Interviewer: The target is an Lrp/AsnC family transcriptional regulator from Euryarchaeota, possibly a single domain of it: MNEKDEYIIEKLLNNAKTPKTEIAKELGITEAAVRKRIKQMEDKGIILGYRAIVDWRKINRMNAFTGLDVNPENLLEVLNTLKEIEEVKAAYLTSGDHDILVEMICKDVDQLEEIHKRLAELPGVKRVCPSIVVSIAELK
The starting binder is a nanobody, numbered sequentially along the chain: QVQLQESGGGLVQAGGSLRLSCAVSGIDVEFNIMYWYRQAPGKQRELVAIIWPLGRTHYADSAKGRFTISRDNTKNTVYLQMDNLKPEDTAVYYCNALTPRGDYWGQGTQVTVSS

The predicted pose of the binder on its target:
């Protein structure tokens, strides 16, 4: 990871729609070189993907960040099950009160409750601790 | 492009020791949860040990006190040090990584502990 790659990441952090031509001009390299560097970071798993950050309540969807406490013996199985749930958009391995923090987008509260029940029934899941997003107070 | 390759298995007398290695390419062992599993003939695959990106470890009850999971980030390799081996430790041992891009398994290395 070099200085140009770090600059690109910072521009994308601030605005993922920043034109590649603008980044190229600021770095003194070609747009093709910027695209190549971005592709390389994607291939290496440094940049994992792109998603719009949406206030889901404004379009009648539910967004939750749900903590899971999991028996280590079942961790792999739980993580693989989370991959199969369409409404799960990310699963973060965390330190602290929970083992996994699960980001979910659901169509309504009933679907969210159904998924939470399903997660609670998985072997090795000791607690399911939902945090429902009611609004986004700050986005930089 | 992700590959995990186990080595270091073999035949050993009860009470002996072995060190398994899992050489990894395509992902970094430092940033992923790495697992050792084992499967004895006629039994289900079972967890042996886990190492988390920040260094936390966990051991199955059958392994506690006898086995040690570790890694060398510069060699991109995960290890399982197995001490005081018992005949019931006889199994194929598998290295595993779960990443955002996939669930990856090695082909396994045979450990046989004779009495």
């Amino acid at each position: 990871m070099n200085e140009k790659d770090e600059y690109i990441i910072e521009k994308l952090l601030n605005n993922a729609k920043t034109p590649k031509t603008e980044i190229a001009k600021e770095l003194g390299i070609t747009e093709a070189a910027v695209r190549k560097r971005i592709k390389q970071m994607e291939d290496k798993g440094i940049i994992l993907g792109y998603r719009a950050i949406v206030d889901w309540r404004k379009i009648n969807r539910m967004n939750a960040f749900t903590g899971l406490d999991v028996n280590p013996e079942n961790l792999l199985e739980v993580l693989n099950t989370l991959k199969e749930i369409e409404e799960v958009k990310a699963a973060y391995l965390t330190s602290g009160d929970h083992d996994i923090l699960v980001e979910m987008i659901c169509k309504d509260v009933d679907q969210l409750e159904e998924i939470h029940k399903r997660l609670a029934e998985l072997p090795g899941v000791k607690r399911v601790c939902p945090s429902i997003v009611v609004s986004i107070a700050e986005l930089k | 492009q992700v590959q995990l390759q186990e080595s270091g298995g073999g035949l050993v007398q009860a009470g002996g020791s072995l060190r398994l290695s899992c050489a990894v390419s395509g992902i970094d062992v430092e940033f992923n949860i790495m697992y050792w599993y084992r499967q004895a003939p006629g039994k289900q695959r079972e967890l042996v040990a886990i190492i988390w990106p920040l260094g936390r470890t966990h051991y199955a009850d059958s392994a506690k006190g006898r086995f040690t999971i570790s890694r060398d980030n510069t060699k991109n390799t995960v290890y399982l040090q197995m001490d005081n081996l018992k005949p019931e430790d006889t199994a194929v041992y598998y290295c595993n990584a779960l990443t955002p891009r996939g669930d990856y398994w090695g082909q396994g290395t045979q450990v046989t502990v004779s009495s």
Every structure and every effect on binding discussed here was computed, by scoring interfaces from a structure prediction model, and none was measured.

Interviewer: The first design is H58Y/L98S. If we make both edits, do we lose affinity?

Designer: In the template, H58 in CDR2 rests against the target's P72 and hydrogen-bonds to its E73. L98 in CDR3 lies against L76, L79 and K83. The prediction is no, we gain affinity, and this double edit becomes the template. Y58 keeps both of the histidine's contacts, while S98 has only slight contact with the three residues L98 covered. Perhaps tyrosine's larger ring suits P72 better, but the edits came together, so neither can take the credit.

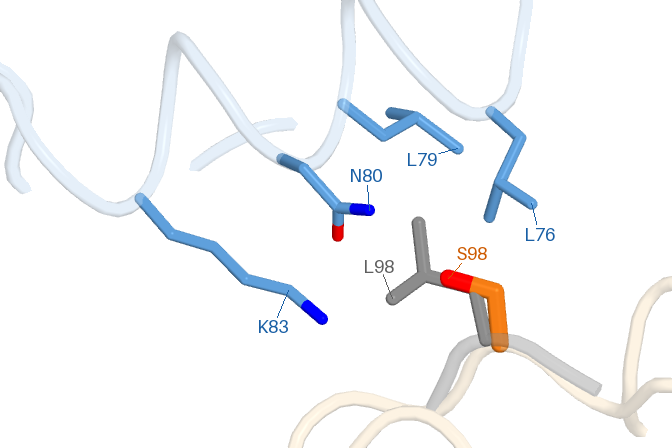
L98S, with the old side chain in gray, the new one in orange and the target's L76, L79, N80 and K83 in blue. In every panel, a dashed line is a polar contact in that particular model; some don't hold up in repeat predictions, and the text doesn't count them.

Interviewer: Next is S98Q, at the position that just changed. S98 only grazes the target's L76, L79 and K83. Could you say whether the binder then attaches better than before?

Designer: No, it is predicted to attach less well, so S98 stays. On paper Q98 does more: it lies along L76 and L79 and hydrogen-bonds to N80 and to the backbone of L76. Meanwhile the binder's R101 loses its hydrogen bond to the backbone of D43. The contacts don't really explain the drop; it is a reminder that more contacts need not mean a better score.

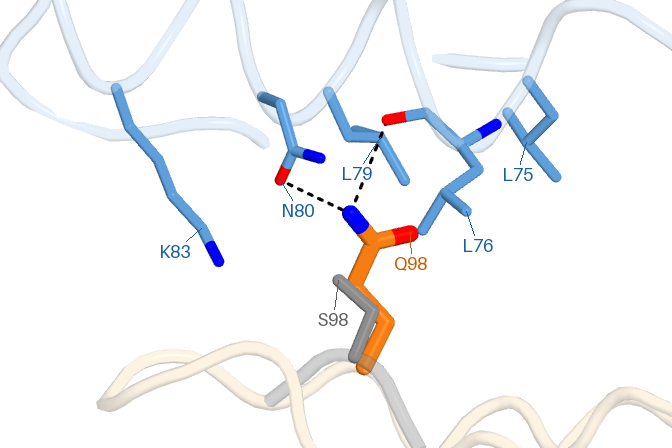
S98Q beside the target's L75, L76, L79, N80 and K83.

Interviewer: What verdict would you give I50R/Y58Q for binding the target?

Designer: Both residues are in CDR2 and both touch the target's P72; Y58 also hydrogen-bonds to E73. The verdict is unfavourable: predicted binding goes down by a large margin, and the template is unchanged. The model can no longer place the binder on this site with any confidence, so there are no new contacts to read. A likely reason is that a charge replaces a greasy side chain at 50 while the aromatic ring goes at 58, though this pair can't tell us which matters more.

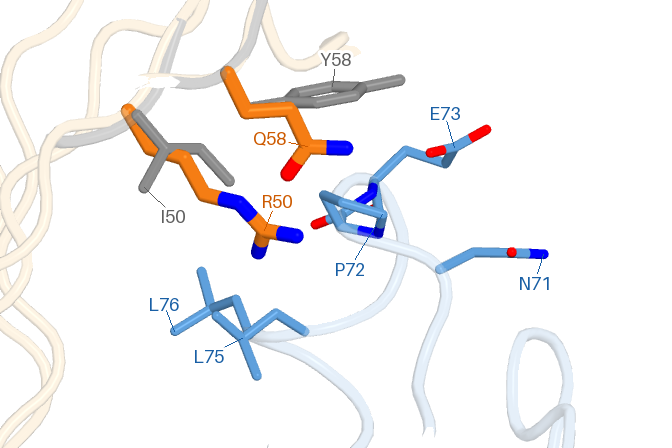
I50R and Y58Q, laid onto the earlier design's pose, near the target's N71, P72, E73, L75 and L76.

Interviewer: G102 in CDR3 has only a light contact with the target's K83. Can you tell me whether binding gets worse or better with G102Y?

Designer: Worse, most likely, and by a lot, so the glycine stays. The predicted complex loses its reliable arrangement altogether. My inference is size: glycine has no side chain, and tyrosine puts a large one into a tight part of the loop.

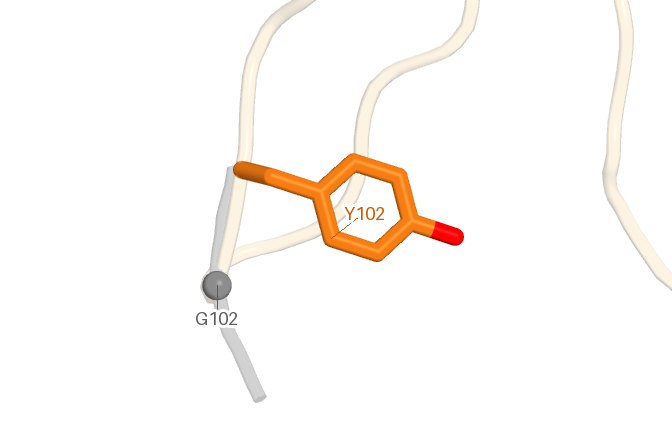
G102Y, with no target residue close enough to be drawn.

Interviewer: Now N96D/D103E, both in CDR3. If we make them, do we lose affinity?

Designer: In the template, N96 has a faint contact with the target's L76, and D103 has faint ones with L76 and N80. Yes, predicted affinity falls, and the template stands. D96 touches L76 as lightly as before, while E103 reaches further, lying against L76 and hydrogen-bonding to N80. Those contacts don't account for the loss, and the pair doesn't show which edit is responsible.

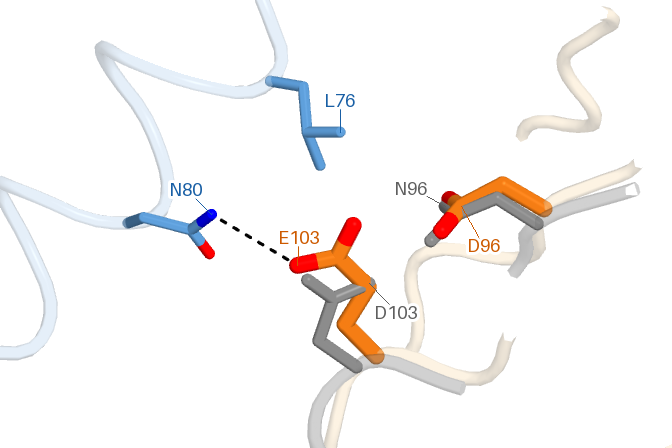
N96D and D103E near the target's L76 and N80.

Interviewer: Consider Y35L/Y58P. Y35 in CDR1 lies against the target's L76, and Y58 has its contacts with P72 and E73. Does this binder attach better than before?

Designer: No, it is predicted to attach far less well, and we keep the template. No dependable binding arrangement comes out of the model. Both edits remove an aromatic ring, which is a plausible cause, but the two losses can't be separated here.

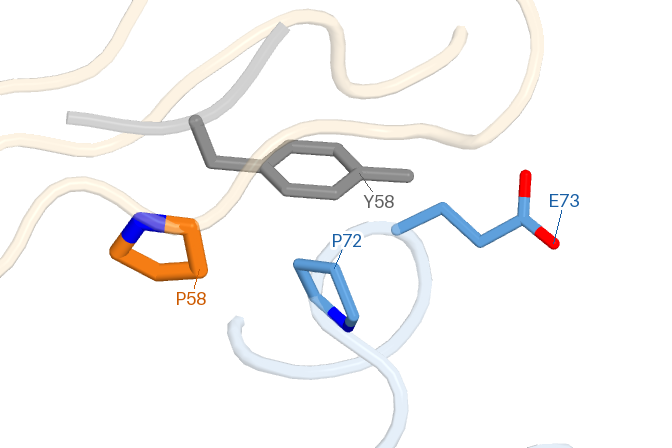
Y58P beside the target's P72 and E73.

Interviewer: Then take position 58 alone. What verdict would you give Y58N?

Designer: The tyrosine's jobs are its contact with P72 and its hydrogen bond to E73. The verdict is unfavourable, with a large predicted drop, so Y58 remains. The binder is no longer confidently docked. Asparagine is polar and could in principle still hydrogen-bond, so the missing ring is the likelier problem.

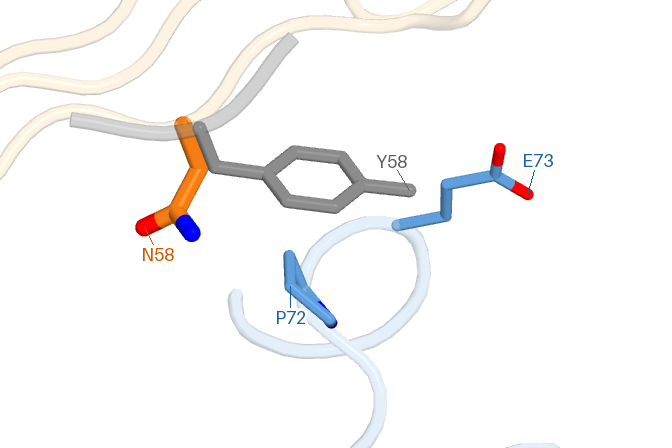
Y58N beside the target's P72 and E73.

Interviewer: And Y58V, which trades that same tyrosine for a small greasy residue? Does binding get worse or better?

Designer: Worse, most likely, again by a wide margin, and the template holds. Once more the model finds no trustworthy placement. Valine is hydrophobic enough for P72, but it has neither a ring nor a polar group to offer E73. Together with Y58N, this suggests that greasiness alone or polarity alone is not enough at 58.

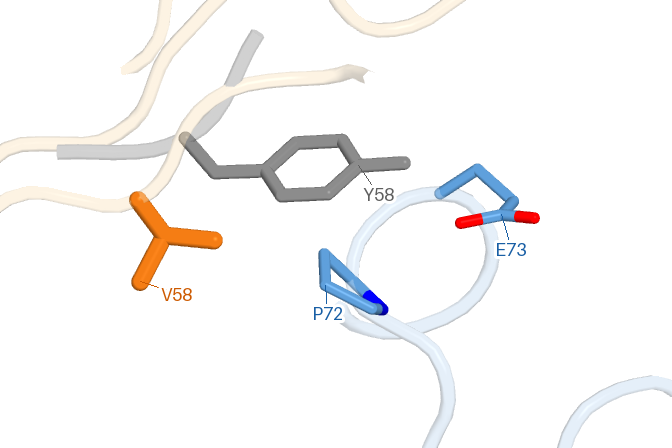
Y58V beside the target's P72 and E73.

Interviewer: Back to CDR1, where Y35 sits against the target's L76. If we make Y35N, do we lose affinity?

Designer: Yes, the predicted loss is large, and Y35 stays. The docked arrangement is no longer reliable. Asparagine is small and polar, a poor substitute for an aromatic ring against leucine, and that is probably the reason.

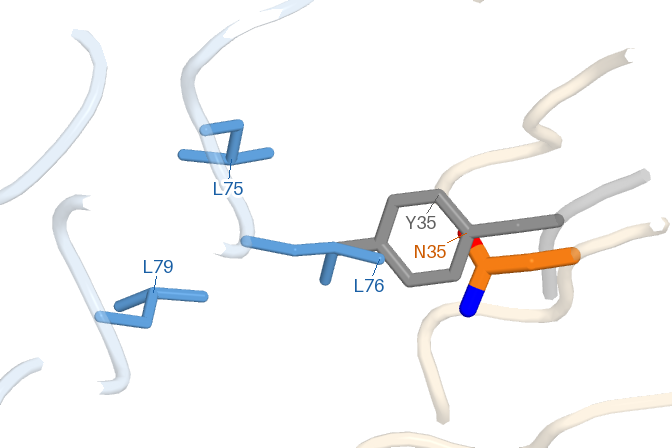
Y35N near the target's L75, L76 and L79.

Interviewer: Suppose Y35N is joined by P100S. P100 is in CDR3, against the target's L48. Is the binder's hold better than the template's?

Designer: No, it is predicted to be much weaker, and the template doesn't move. There is again no confident placement. Since Y35N alone already gives that result, this design says almost nothing about P100S.

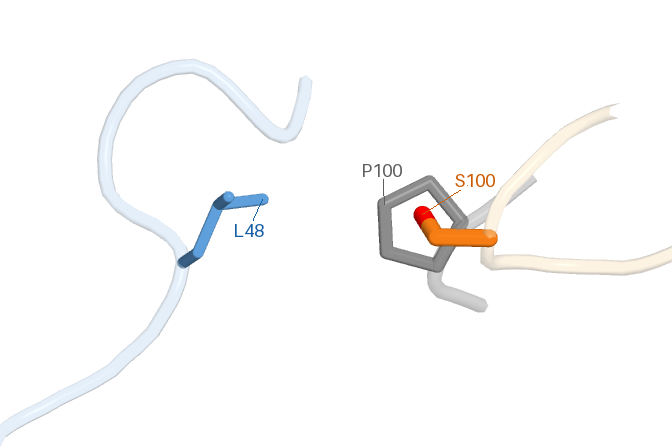
P100S beside the target's L48.

Interviewer: What verdict would you give G102S? The glycine, remember, only just meets the target's K83.

Designer: Neutral; predicted binding is flat, and the template keeps its glycine. S102 meets K83 just as lightly. Nearby, the binder's D103 now lies against L76, while R101 loses its hydrogen bond to the backbone of D43. With tyrosine failing here and serine tolerated, size looks like the limit at 102.

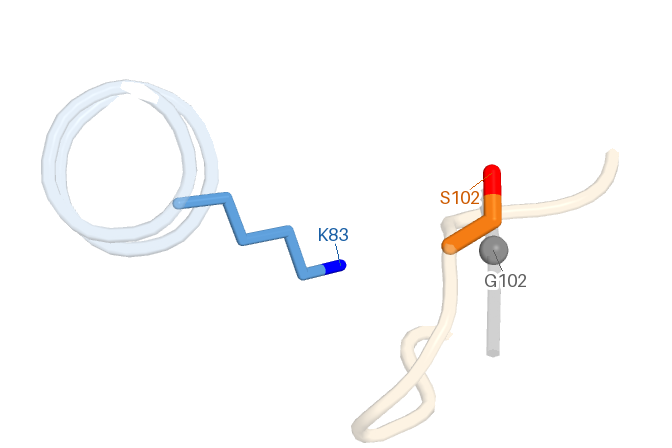
G102S beside the target's K83.

Interviewer: Y35L/R101Y is next. Y35 is on L76, and the side chain of R101 in CDR3 hydrogen-bonds to the backbone of the target's D43. Does binding get worse or better?

Designer: Worse, most likely, and far worse, so neither edit is carried forward. The model loses its confident view of the interface. Leucine is greasy but has no ring, and tyrosine lacks arginine's positive charge in a stretch that contains the acidic E42 and D43. Either change could be to blame.

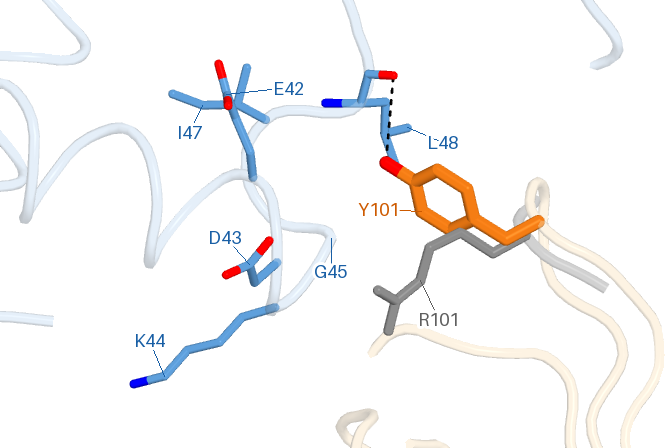
R101Y near the target's E42, D43, K44, G45, I47 and L48.

Interviewer: If we make Y35R, again replacing the tyrosine that rests on L76, do we lose affinity?

Designer: Yes, a great deal by prediction, and Y35 stays. No reliable placement survives. A charged side chain facing leucines is a likely mismatch, and the ring is gone as well.

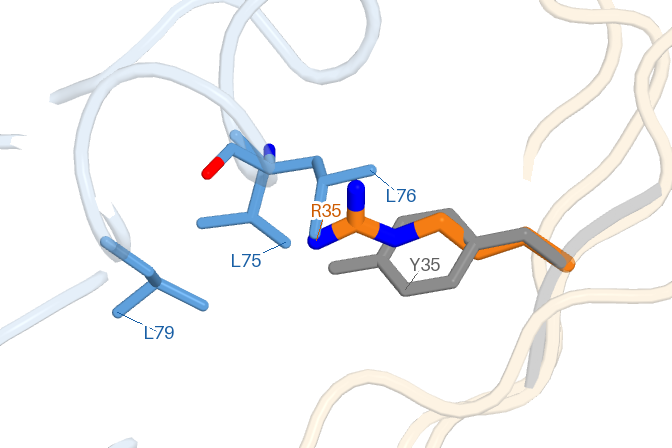
Y35R, laid onto the earlier design's pose, near the target's L75, L76 and L79.

Interviewer: I50 touches the target's P72. Would I50E attach the binder better than before?

Designer: No, predicted attachment is far poorer, and isoleucine is kept. The binder is no longer docked with confidence. This time the edit stands alone, so the loss belongs to position 50. The likely reason is a charge where a greasy side chain met proline, with the target's own acidic E73 next door.

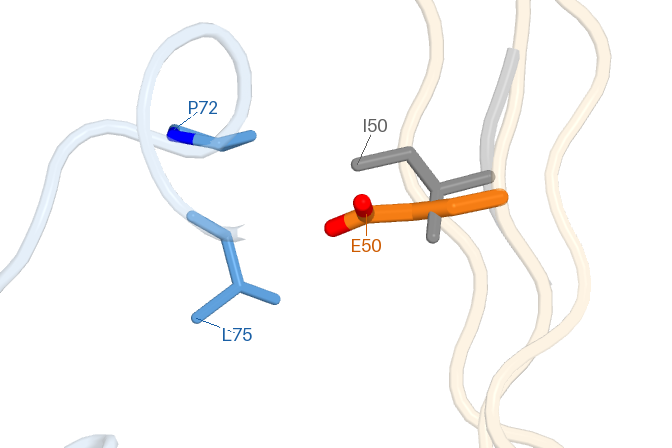
I50E near the target's P72 and L75.

Interviewer: L54, also in CDR2, has no steady contact with the target. What verdict would you give L54V?

Designer: Neutral; binding is predicted to stay level, and the template is unchanged. V54 has no steady contact either. Elsewhere, the binder's R56 loses its salt bridge with the target's D99, and R101 loses its hydrogen bond to the backbone of D43. Why those losses cost nothing overall, the contacts don't say.

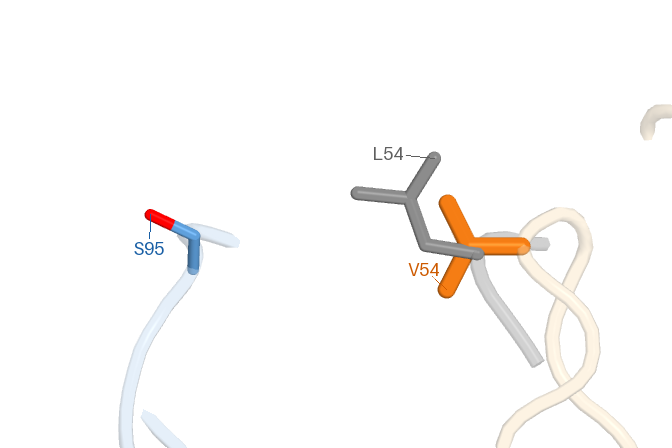
L54V, with the target's S95 drawn.

Interviewer: I33 in CDR1 lies against the target's L93. Does I33V make binding worse or better?

Designer: Better, most likely, and V33 joins the template. Valine keeps the contact with L93. Around it, Y35 now reaches L75 as well as L76, and S98 gains a hydrogen bond to K83. Perhaps the slightly smaller side chain lets its neighbours settle closer, though that is an inference.

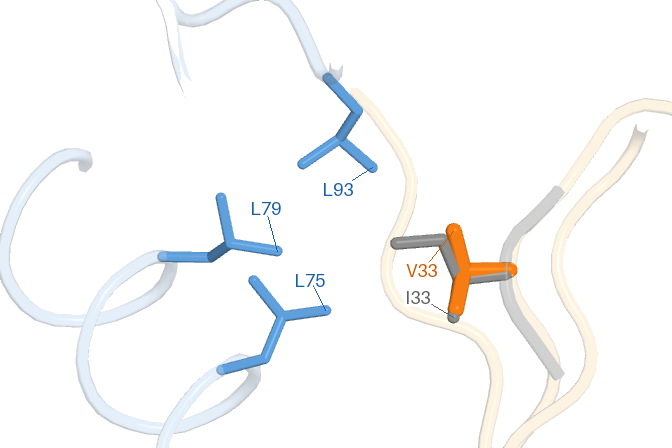
I33V near the target's L75, L79 and L93.

Interviewer: Now P100M by itself, with P100 still against the target's L48. Do we lose affinity?

Designer: Yes, predicted affinity falls, so the proline stays. M100 rests on L48 just as the proline did, so the listed contacts offer no explanation.

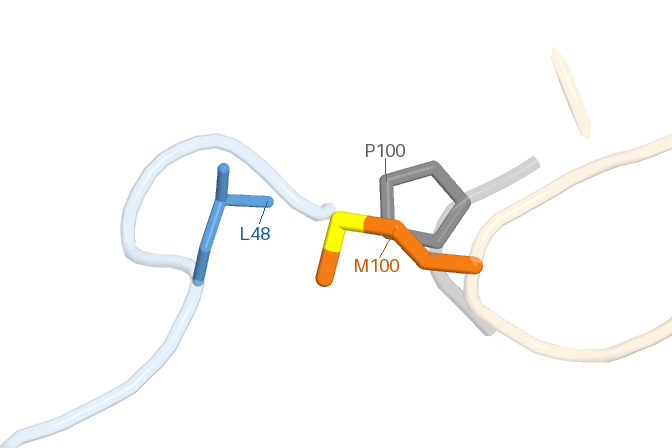
P100M beside the target's L48.

Interviewer: And Y35F? The tyrosine now touches both L75 and L76. Does the binder attach better than before?

Designer: Yes, it is predicted to attach better, and F35 enters the template. Phenylalanine keeps both leucine contacts, although S98 loses its hydrogen bond to K83. The likely reason is that the ring remains while the polar hydroxyl, which had no listed partner on the target, is gone.

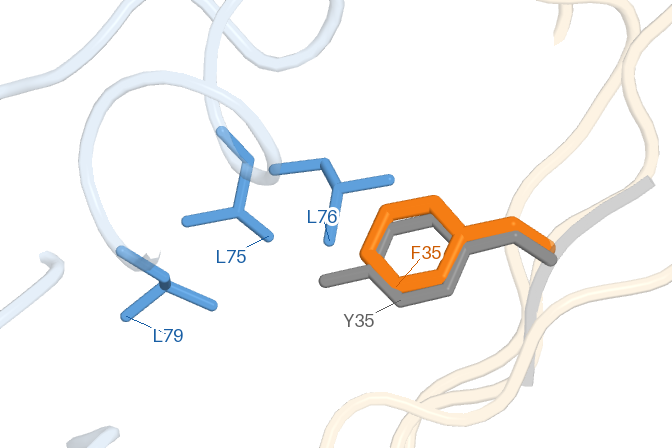
Y35F near the target's L75, L76 and L79.

Interviewer: So which design is best overall?

Designer: The one carrying I33V, Y35F, H58Y and L98S, which is predicted to bind far better than the start. Its sequence is: QVQLQESGGGLVQAGGSLRLSCAVSGIDVEFNVMFWYRQAPGKQRELVAIIWPLGRTYYADSAKGRFTISRDNTKNTVYLQMDNLKPEDTAVYYCNASTPRGDYWGQGTQVTVSS

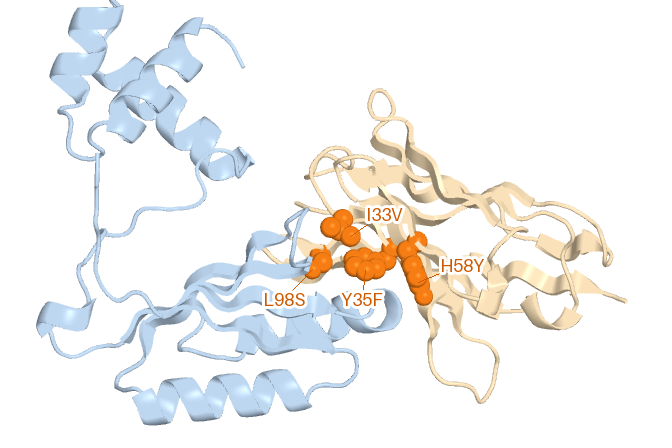
The whole final complex, with the target in pale blue, the binder in pale orange, and the side chains at 33, 35, 58 and 98 as orange spheres.

Interviewer: What, then, does this target want from a binder?

Designer: The predictions favor a greasy, partly aromatic surface against the target's helix residues P72, L75 and L76. Position 35 wants an aromatic ring, with phenylalanine ahead of tyrosine; asparagine and arginine fail there, and leucine fails in both pairs that include it. Position 58 wants tyrosine, which meets P72 and E73 together. Position 50 should stay greasy, since glutamate fails alone and arginine fails in a pair. At 33, valine is favored over isoleucine against L93.

In CDR3, keep P100 on L48, keep 102 small, and prefer serine to glutamine at 98. R101 and D103 supply polar contacts at the edge, to the backbone of E42 and D43 and to N80, but their own worth was only tested in pairs. Above all, avoid putting charge against the proline and leucines, and don't judge an edit by its number of contacts alone.